# Antibody mutations against the mitochondrial 10 kDa heat shock protein

A lysine on a β-strand of the mitochondrial 10 kDa heat shock protein marked the site studied here, placing a positive charge close to a hydrophobic patch. The binder was an antibody Fv. All structures and outcomes below were computed by structure prediction, and none was tested experimentally.

Target sequence: MATSIKSIRALAPLLDRVLVQRIKAEAKTASGIFLPESSVEKLNEAKVLAVGPGALDKKGNRLPMGVAVGDRVLIPQFGGSPVKAGEEEYQLFRDSEILAKINE

Starting Fv: VH: QVQLVQSGAEVKKPGASVKVSCKASGYTSAFDLINWMRQAPGQGLEWMGWIYIYDGKPKYADKFQGRVTFTLDTSISTAYMELSRLRSDDTAVYYCARSHIIHDYFDYWGQGTLVTVSS VL: DVVMTQSPLSLPVTLGQPASISCRSSQSLLYSAGTAYLHWYLQKPGQSPQLLIYKVYNRFSGVPDRFSGSGSGTDFTLKISRVEAEDVGVYYCMQSLHRPFTFGQGTKLEIK

Predicted complex (target, then binder):
Amino acid sequence: MATSIKSIRALAPLLDRVLVQRIKAEAKTASGIFLPESSVEKLNEAKVLAVGPGALDKKGNRLPMGVAVGDRVLIPQFGGSPVKAGEEEYQLFRDSEILAKINE
Amino acid sequence: QVQLVQSGAEVKKPGASVKVSCKASGYTSAFDLINWMRQAPGQGLEWMGWIYIYDGKPKYADKFQGRVTFTLDTSISTAYMELSRLRSDDTAVYYCARSHIIHDYFDYWGQGTLVTVSS
Amino acid sequence: DVVMTQSPLSLPVTLGQPASISCRSSQSLLYSAGTAYLHWYLQKPGQSPQLLIYKVYNRFSGVPDRFSGSGSGTDFTLKISRVEAEDVGVYYCMQSLHRPFTFGQGTKLEIK
Repeated sequence: MATSIKSIRALAPLLDRVLVQRIKAEAKTASGIFLPESSVEKLNEAKVLAVGPGALDKKGNRLPMGVAVGDRVLIPQFGGSPVKAGEEEYQLFRDSEILAKINE
Repeated sequence: QVQLVQSGAEVKKPGASVKVSCKASGYTSAFDLINWMRQAPGQGLEWMGWIYIYDGKPKYADKFQGRVTFTLDTSISTAYMELSRLRSDDTAVYYCARSHIIHDYFDYWGQGTLVTVSS
Repeated sequence: DVVMTQSPLSLPVTLGQPASISCRSSQSLLYSAGTAYLHWYLQKPGQSPQLLIYKVYNRFSGVPDRFSGSGSGTDFTLKISRVEAEDVGVYYCMQSLHRPFTFGQGTKLEIK
């Protein structure tokens, strides 16, 4: 039974955790041509929705986060901690588990 | 039903500041943003930046960095835009509009607030 | 900044006839999986802008099906199959892939 969270607003990432939502592929091209479902690939890209305050080093200093809210990131296909809130799925990753920031 | 209602028109002198409010009613997502745009008379639209509902942190277009401040009062569902050191070319209608961090299109707009800067 | 260029800037149209508005971006607006972050707004006289079409093709709630969008990474088109009197106003394209978000100059549609 999945844990039911009334609102994702109740979730604040701790330490170096990052809340993301995986970006779903569009079924159409930019030209409006409808693609067959077999050609729509699942993406390992996500949008950063929230970031924790940062991990602590051995002296208790906050380490800076590698990503910021609104960043597009490359995440691993597997891993992270899934979180469901209503009909939406989210994932928590540690900052170090995020593979890359997609610039631009 | 989502609705954005802005504060009324303002007349200011150069060098002053103006603070425009934008009250949201109806359902909002935790990941909504309130965007601010302006439109000078007879001109097009210019994006000024946003404030993110989830963490209350603003992001400003570079042109306005250092002159504009976005804040939230979540207890009354209201966003604010304050523009300082006003110049005559800041005369415009200022709009707030809602977006979502994932989609970044403006689905609901406030009615606009005319700010006139004249000497 | 990404420059959005609309054509034409003024568009007189006879009632019942089709209309077409072009928008070109100085950079690609394609996101992953062929999604483009290009949107169309209509500002009717005396009103605030309203969303017509998001992500190139998708009509917003309540928008008539005579409005359609098409395009590719840098070149986009808004079409109105049969112009009605209520379609008068200024049409803006906007990109939201690159910050700052930027709008086209606007296309003023008028009934001639």

Antibody residues are labelled HC (heavy chain) or LC (light chain), and unlabelled residues belong to the target. Numbering is sequential along each chain.

In the starting model, the lysine, Lys47, formed a salt bridge with HC Asp104, while HC Phe31 lay against Ile8, Leu19, Leu49 and Tyr90. Each mutant was made from and compared with the baseline, the best design up to that point.

## LC Tyr31→Trp

When LC Tyr31→Trp was introduced, predicted binding held steady. The tyrosine, in CDR-L1, had rested against Ile23 and Arg72. The larger indole kept both contacts, reached Lys47 and hydrogen-bonded to Glu45. These additions brought no evident benefit, and the mutation was not kept.

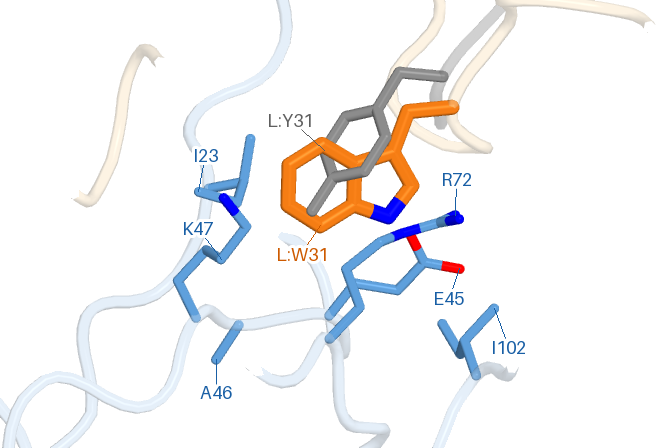
LC Tyr31→Trp near Ile23, Glu45, Lys47 and Arg72, with the old side chain gray, the new one orange and target residues blue. Here and below, any dashes link polar atoms that lie close in one sampled model; the text counts only contacts that most of the models share.

## HC Tyr52→Phe

The outcome of HC Tyr52→Phe was a large loss of predicted binding. This CDR-H2 tyrosine had contacted Val69 and hydrogen-bonded to the Leu49 backbone, whereas the mutant could not be placed reliably on the target. Phenylalanine lacks only the hydroxyl, which suggested that the hydrogen bond anchored the complex. Tyrosine stayed.

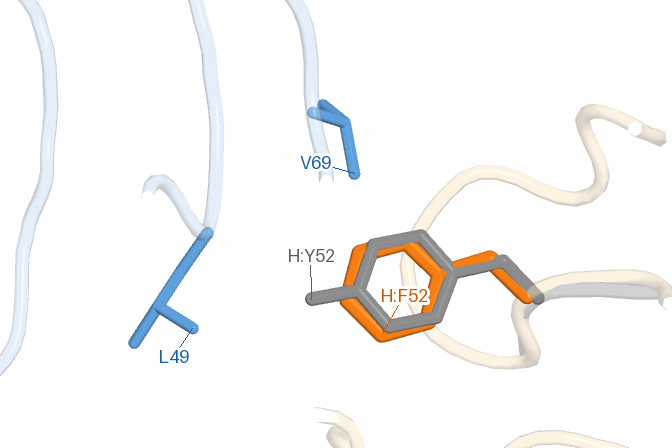
HC Tyr52→Phe beside Leu49 and Val69.

## LC Tyr57→Gly

Taken on its own, LC Tyr57→Gly appeared neutral for modelled binding. The CDR-L2 tyrosine had touched Ala30 and hydrogen-bonded to the backbones of Thr29 and Ala30. Glycine made no lasting contact, so those interactions seemed dispensable. The baseline was unchanged.

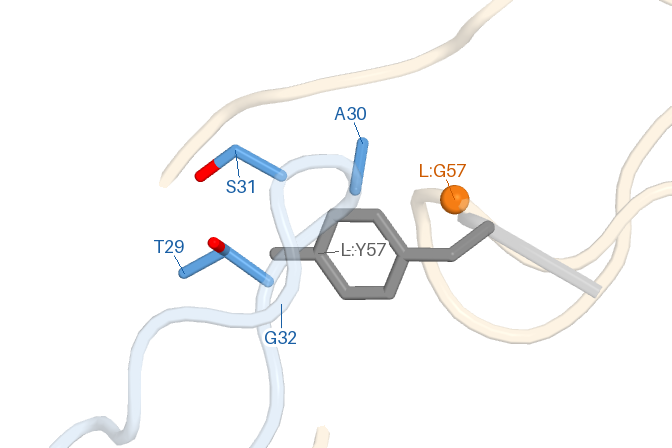
LC Tyr57→Gly beside Thr29 and Ala30.

## LC Tyr31→Asp

With LC Tyr31→Asp in place, predicted binding improved. Aspartate kept the Ile23 contact and gave up Arg72. Meanwhile LC Ser32 gained packing and a backbone hydrogen bond with Glu45, and HC Ile102 reached Gln21. The shorter side chain may have let the loop settle, and its charge may have suited nearby Lys47 and Arg72, although it formed no salt bridge. This mutant became the baseline.

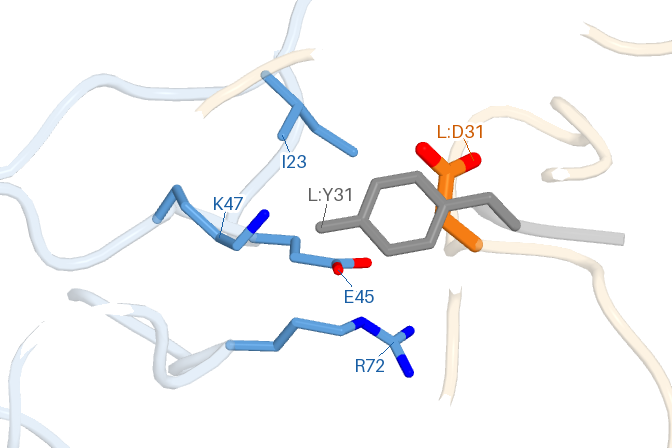
LC Tyr31→Asp among Ile23, Glu45, Lys47 and Arg72.

## HC Tyr54→Arg

The result of HC Tyr54→Arg was an improvement in computed binding. Both residues at this CDR-H2 position hydrogen-bonded to the backbones of Ile8 and Leu11, but arginine lost the contact with Ala50. Elsewhere, HC Ile101 gained Val69 and HC Ile102 lost Gln21. A charged guanidinium is a good donor to backbone carbonyls, which may explain the advantage. The mutation was carried forward.

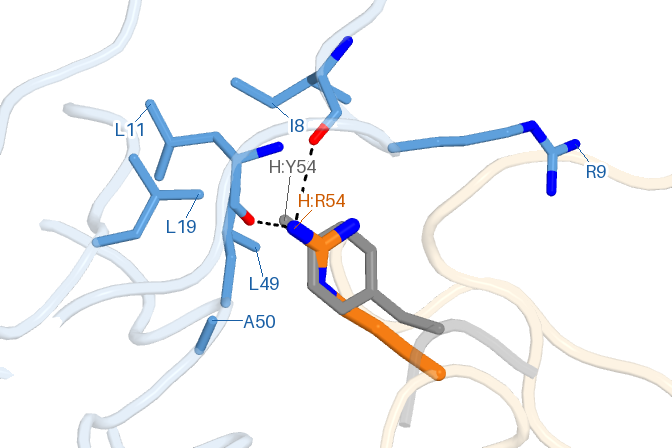
HC Tyr54→Arg near Ile8, Leu11 and Ala50.

## HC Thr28→Glu + HC Ile101→Val

Taken together, HC Thr28→Glu + HC Ile101→Val appeared to favor binding in the model. In CDR-H1, glutamate preserved the backbone hydrogen bond to Arg9 and may have complemented its positive charge. In CDR-H3, valine preserved the backbone hydrogen bond to Lys47 and the Val69 contact, while exchanging Gly70 for Leu49, a suitable partner for a small hydrophobic group. Neither mutation was tested alone, so the gain could not be apportioned. Both entered the baseline.

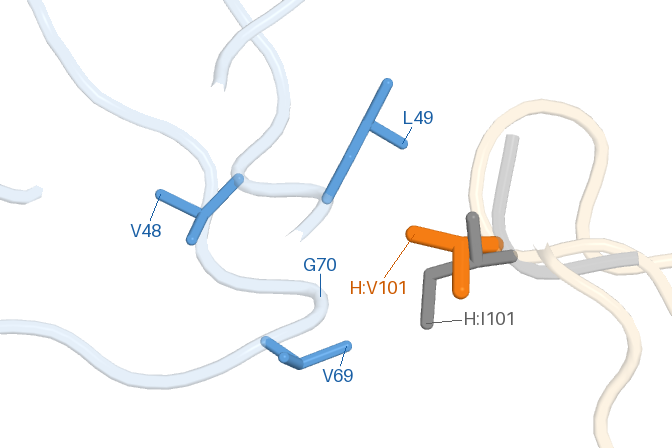
HC Ile101→Val near Leu49, Val69 and Gly70.

## HC Val101→Ser

When HC Val101→Ser was introduced, predicted binding declined sharply. Valine had engaged Lys47, Leu49 and Val69, but serine only grazed the first two. The antibody shifted, separating HC Phe31 from Tyr90 and HC Ile102 from Lys47. A small polar group probably could not supply the hydrophobic packing that seated the Fv. Valine was retained.

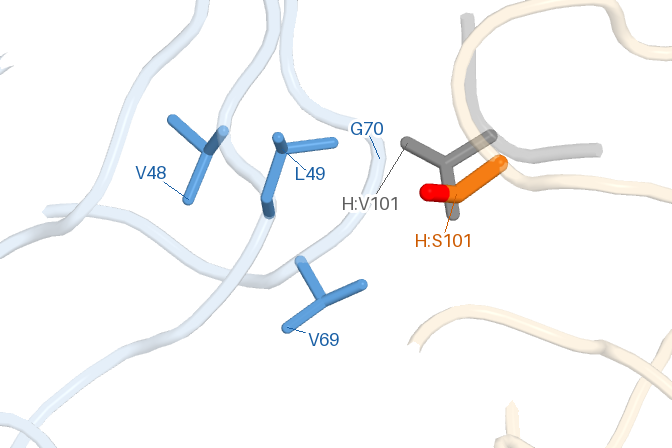
HC Val101→Ser near Val48, Leu49 and Val69.

## LC Tyr57→His

The outcome of LC Tyr57→His was essentially no change in predicted binding. In this baseline, the tyrosine no longer held a stable contact with the target. Histidine formed a hydrogen bond to Glu26, but such a bond to a loop may barely repay the cost of displacing water. It was not adopted.

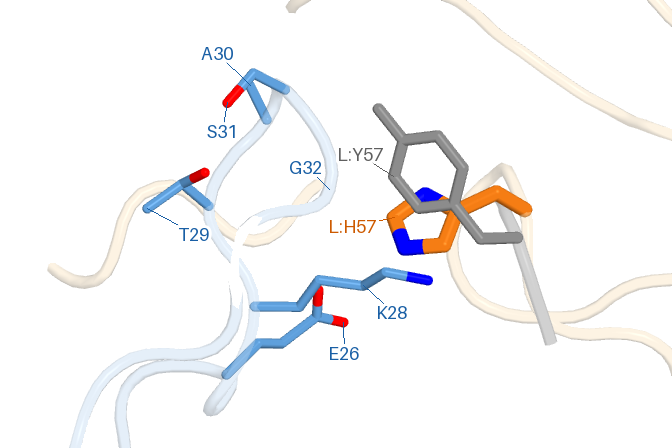
LC Tyr57→His near Glu26, Lys28 and Thr29.

## LC Tyr57→Leu

By itself, LC Tyr57→Leu appeared neutral for computed binding. Leucine leaned against Lys28 and Ala30, where tyrosine had no persistent partner. Nonpolar contact here seemed no more valuable than a hydrogen bond, and the baseline stood.

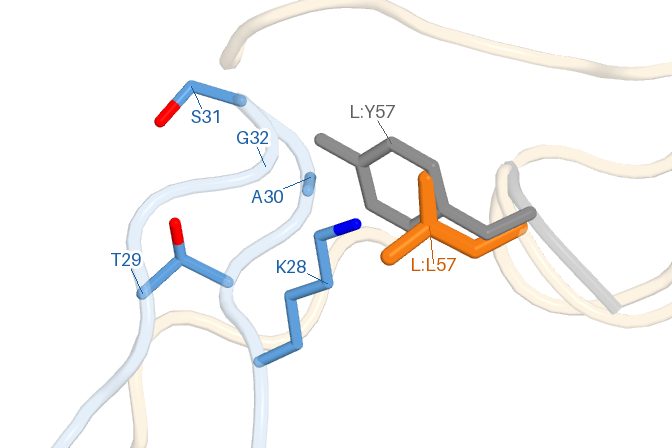
LC Tyr57→Leu beside Lys28 and Ala30.

## HC Arg54→Tyr

When HC Arg54→Tyr restored the original residue, predicted binding fell steeply. Tyrosine regained Ala50 and kept the bond to the Leu11 backbone, but the bond to Ile8 disappeared, as did the contact between HC Val101 and Val69. Arginine had now been preferred in two backgrounds, plausibly because it gripped this stretch of backbone better, and it remained.

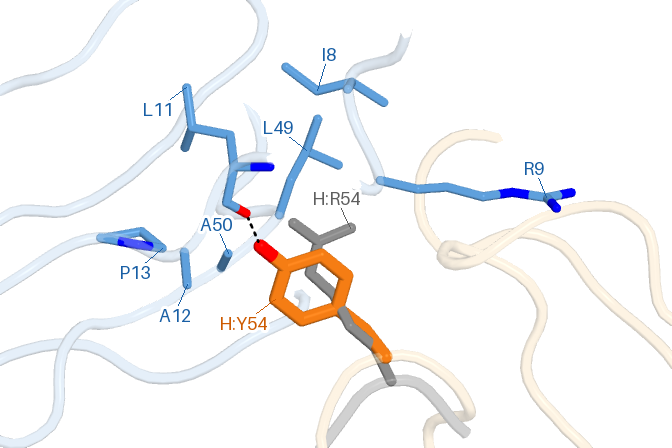
HC Arg54→Tyr near Ile8, Leu11 and Ala50.

## LC Asp31→Gln

The effect of LC Asp31→Gln was a loss of modelled binding. Aspartate had packed against Ile23, whereas glutamine merely brushed Ile23, Glu45 and Arg72. LC Ser32 also lost its packing against Glu45. Glutamine is both longer and uncharged, so either difference could have been responsible. Aspartate was kept.

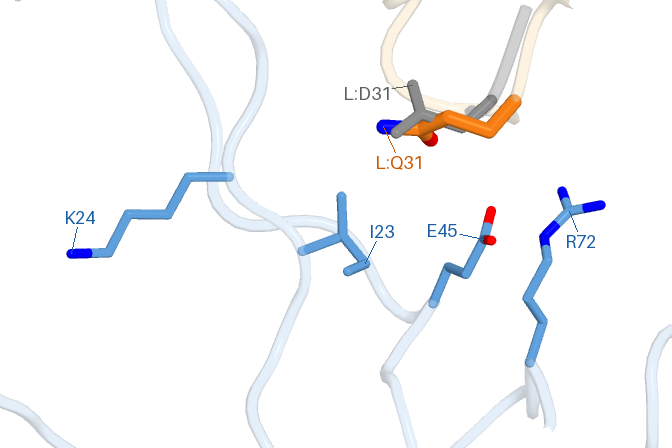
LC Asp31→Gln among Ile23, Glu45 and Arg72.

## LC Ser32→Lys

Taken alone, LC Ser32→Lys appeared to disfavor binding in the prediction. Lysine preserved this CDR-L1 position's packing and backbone hydrogen bond with Glu45, but lost the side-chain hydrogen bond. No salt bridge replaced it, despite the opposite charges. The short hydroxyl was probably better placed than the long amine, and serine stayed.

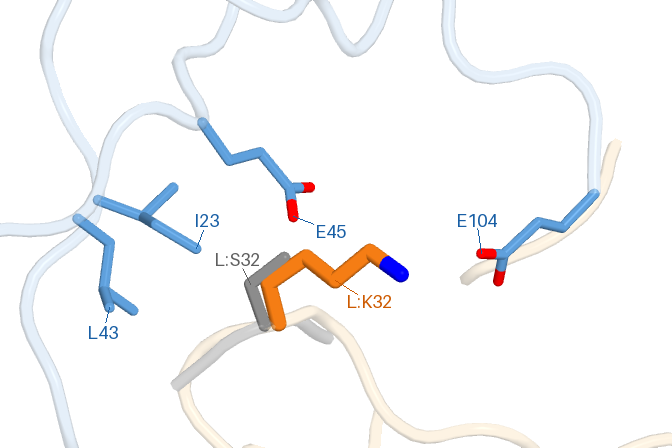
LC Ser32→Lys near Leu43 and Glu45.

## HC Ala30→Arg + LC Arg99→Lys

When HC Ala30→Arg + LC Arg99→Lys was introduced, predicted binding dropped greatly. The CDR-H1 alanine had nestled against Arg9. Its replacement found no stable contact, perhaps through charge repulsion, and HC Glu28 lost its backbone hydrogen bond to Arg9. In CDR-L3, arginine's salt bridge with Asp71 gave way to a glancing contact between lysine and Gly70. Either mutation, or both, could have caused the loss, and neither was kept.

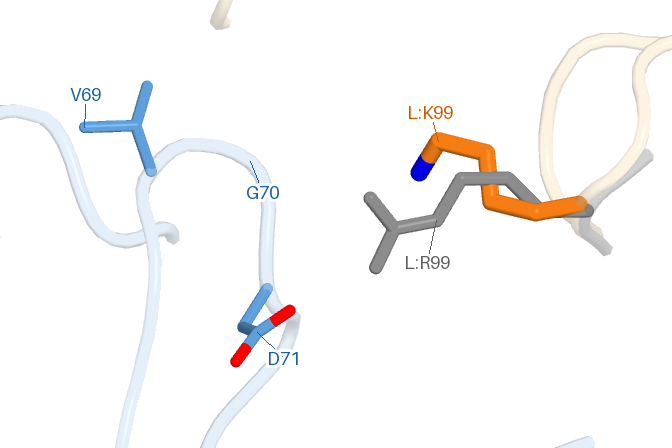
LC Arg99→Lys beside Gly70 and Asp71.

## LC Tyr57→Trp

The result of LC Tyr57→Trp was no appreciable change in computed binding. Unlike the baseline tyrosine, tryptophan lay against Thr29 and Ala30. Covering this segment with a larger ring apparently added little, so tyrosine remained.

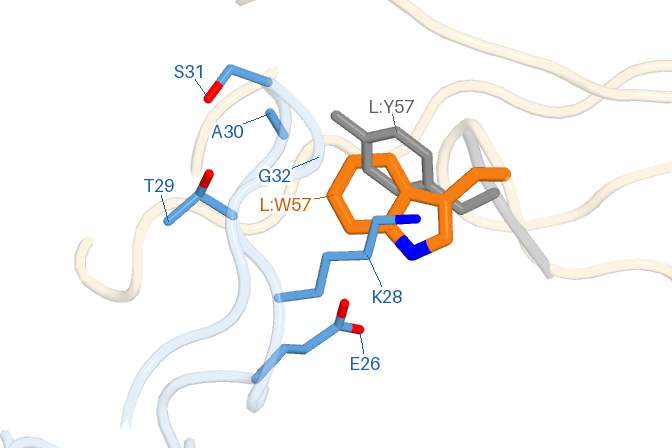
LC Tyr57→Trp beside Thr29 and Ala30.

## LC Leu30→Phe

On its own, LC Leu30→Phe appeared neutral for predicted binding. Both side chains at this CDR-L1 position only skimmed Arg72, suggesting that it lay too far toward the rim for the added bulk to matter. Leucine was retained.

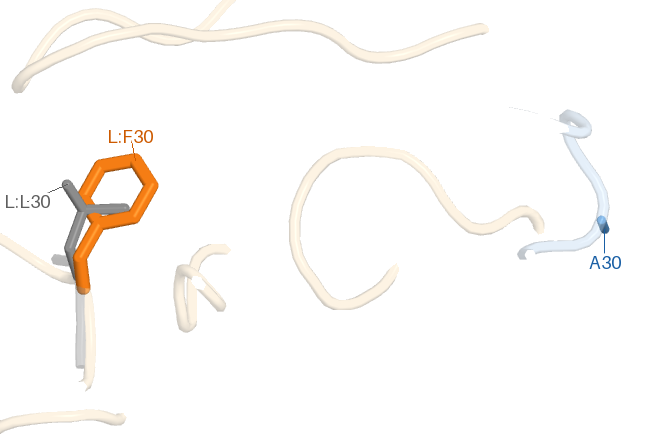
LC Leu30→Phe with the target's Ala30.

## LC Tyr57→Ser

When LC Tyr57→Ser was introduced, modelled binding held steady. Neither residue maintained a target contact, consistent with this position's tolerance of small, large, polar and nonpolar replacements. The baseline was unchanged.

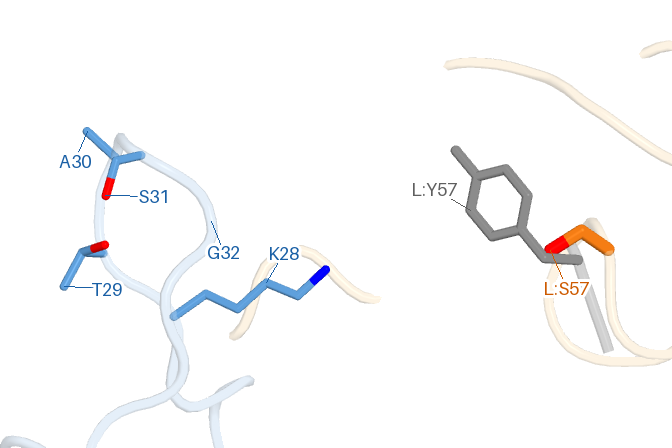
LC Tyr57→Ser near Lys28, Thr29 and Ala30.

## HC Thr28→Glu + HC Tyr54→Arg + HC Ile101→Val + LC Tyr31→Asp

The best design carried these four mutations. Its interface was modelled with confidence, and its predicted binding was far better than that of the starting Fv.

Final Fv: VH: QVQLVQSGAEVKKPGASVKVSCKASGYESAFDLINWMRQAPGQGLEWMGWIYIRDGKPKYADKFQGRVTFTLDTSISTAYMELSRLRSDDTAVYYCARSHVIHDYFDYWGQGTLVTVSS VL: DVVMTQSPLSLPVTLGQPASISCRSSQSLLDSAGTAYLHWYLQKPGQSPQLLIYKVYNRFSGVPDRFSGSGSGTDFTLKISRVEAEDVGVYYCMQSLHRPFTFGQGTKLEIK

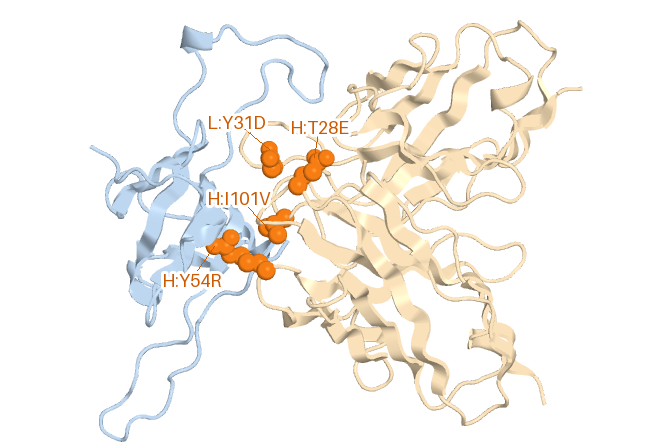
The final complex, with the target pale blue, the binder pale orange and side chains that differ from the start as orange spheres.

The predictions favored a heavy chain that combined hydrogen bonds to the target's backbone with compact hydrophobic packing. HC Tyr52 supplied a hydroxyl to the Leu49 backbone, HC Arg54 bonded to the backbones of Ile8 and Leu11, and HC Val101 fitted against Leu49 and Val69. The aromatic packing of HC Phe31 and the salt bridge from HC Asp104 to Lys47 persisted, although neither was probed by mutation.

On the light chain, the predictions favored short polar residues near Ile23 and Glu45, namely the acidic LC Asp31 and the hydroxyl-bearing LC Ser32. Evidence from paired mutations also supported, less firmly, the acidic HC Glu28 and small HC Ala30 beside Arg9, and LC Arg99 opposite Asp71. Varying LC Tyr57 or LC Leu30 offered little.

By these predictions, the changes to avoid were removing the hydroxyl of HC Tyr52, returning HC Arg54 to tyrosine, replacing HC Val101 with a small polar residue, and putting long glutamine or lysine side chains in place of LC Asp31 or LC Ser32, respectively.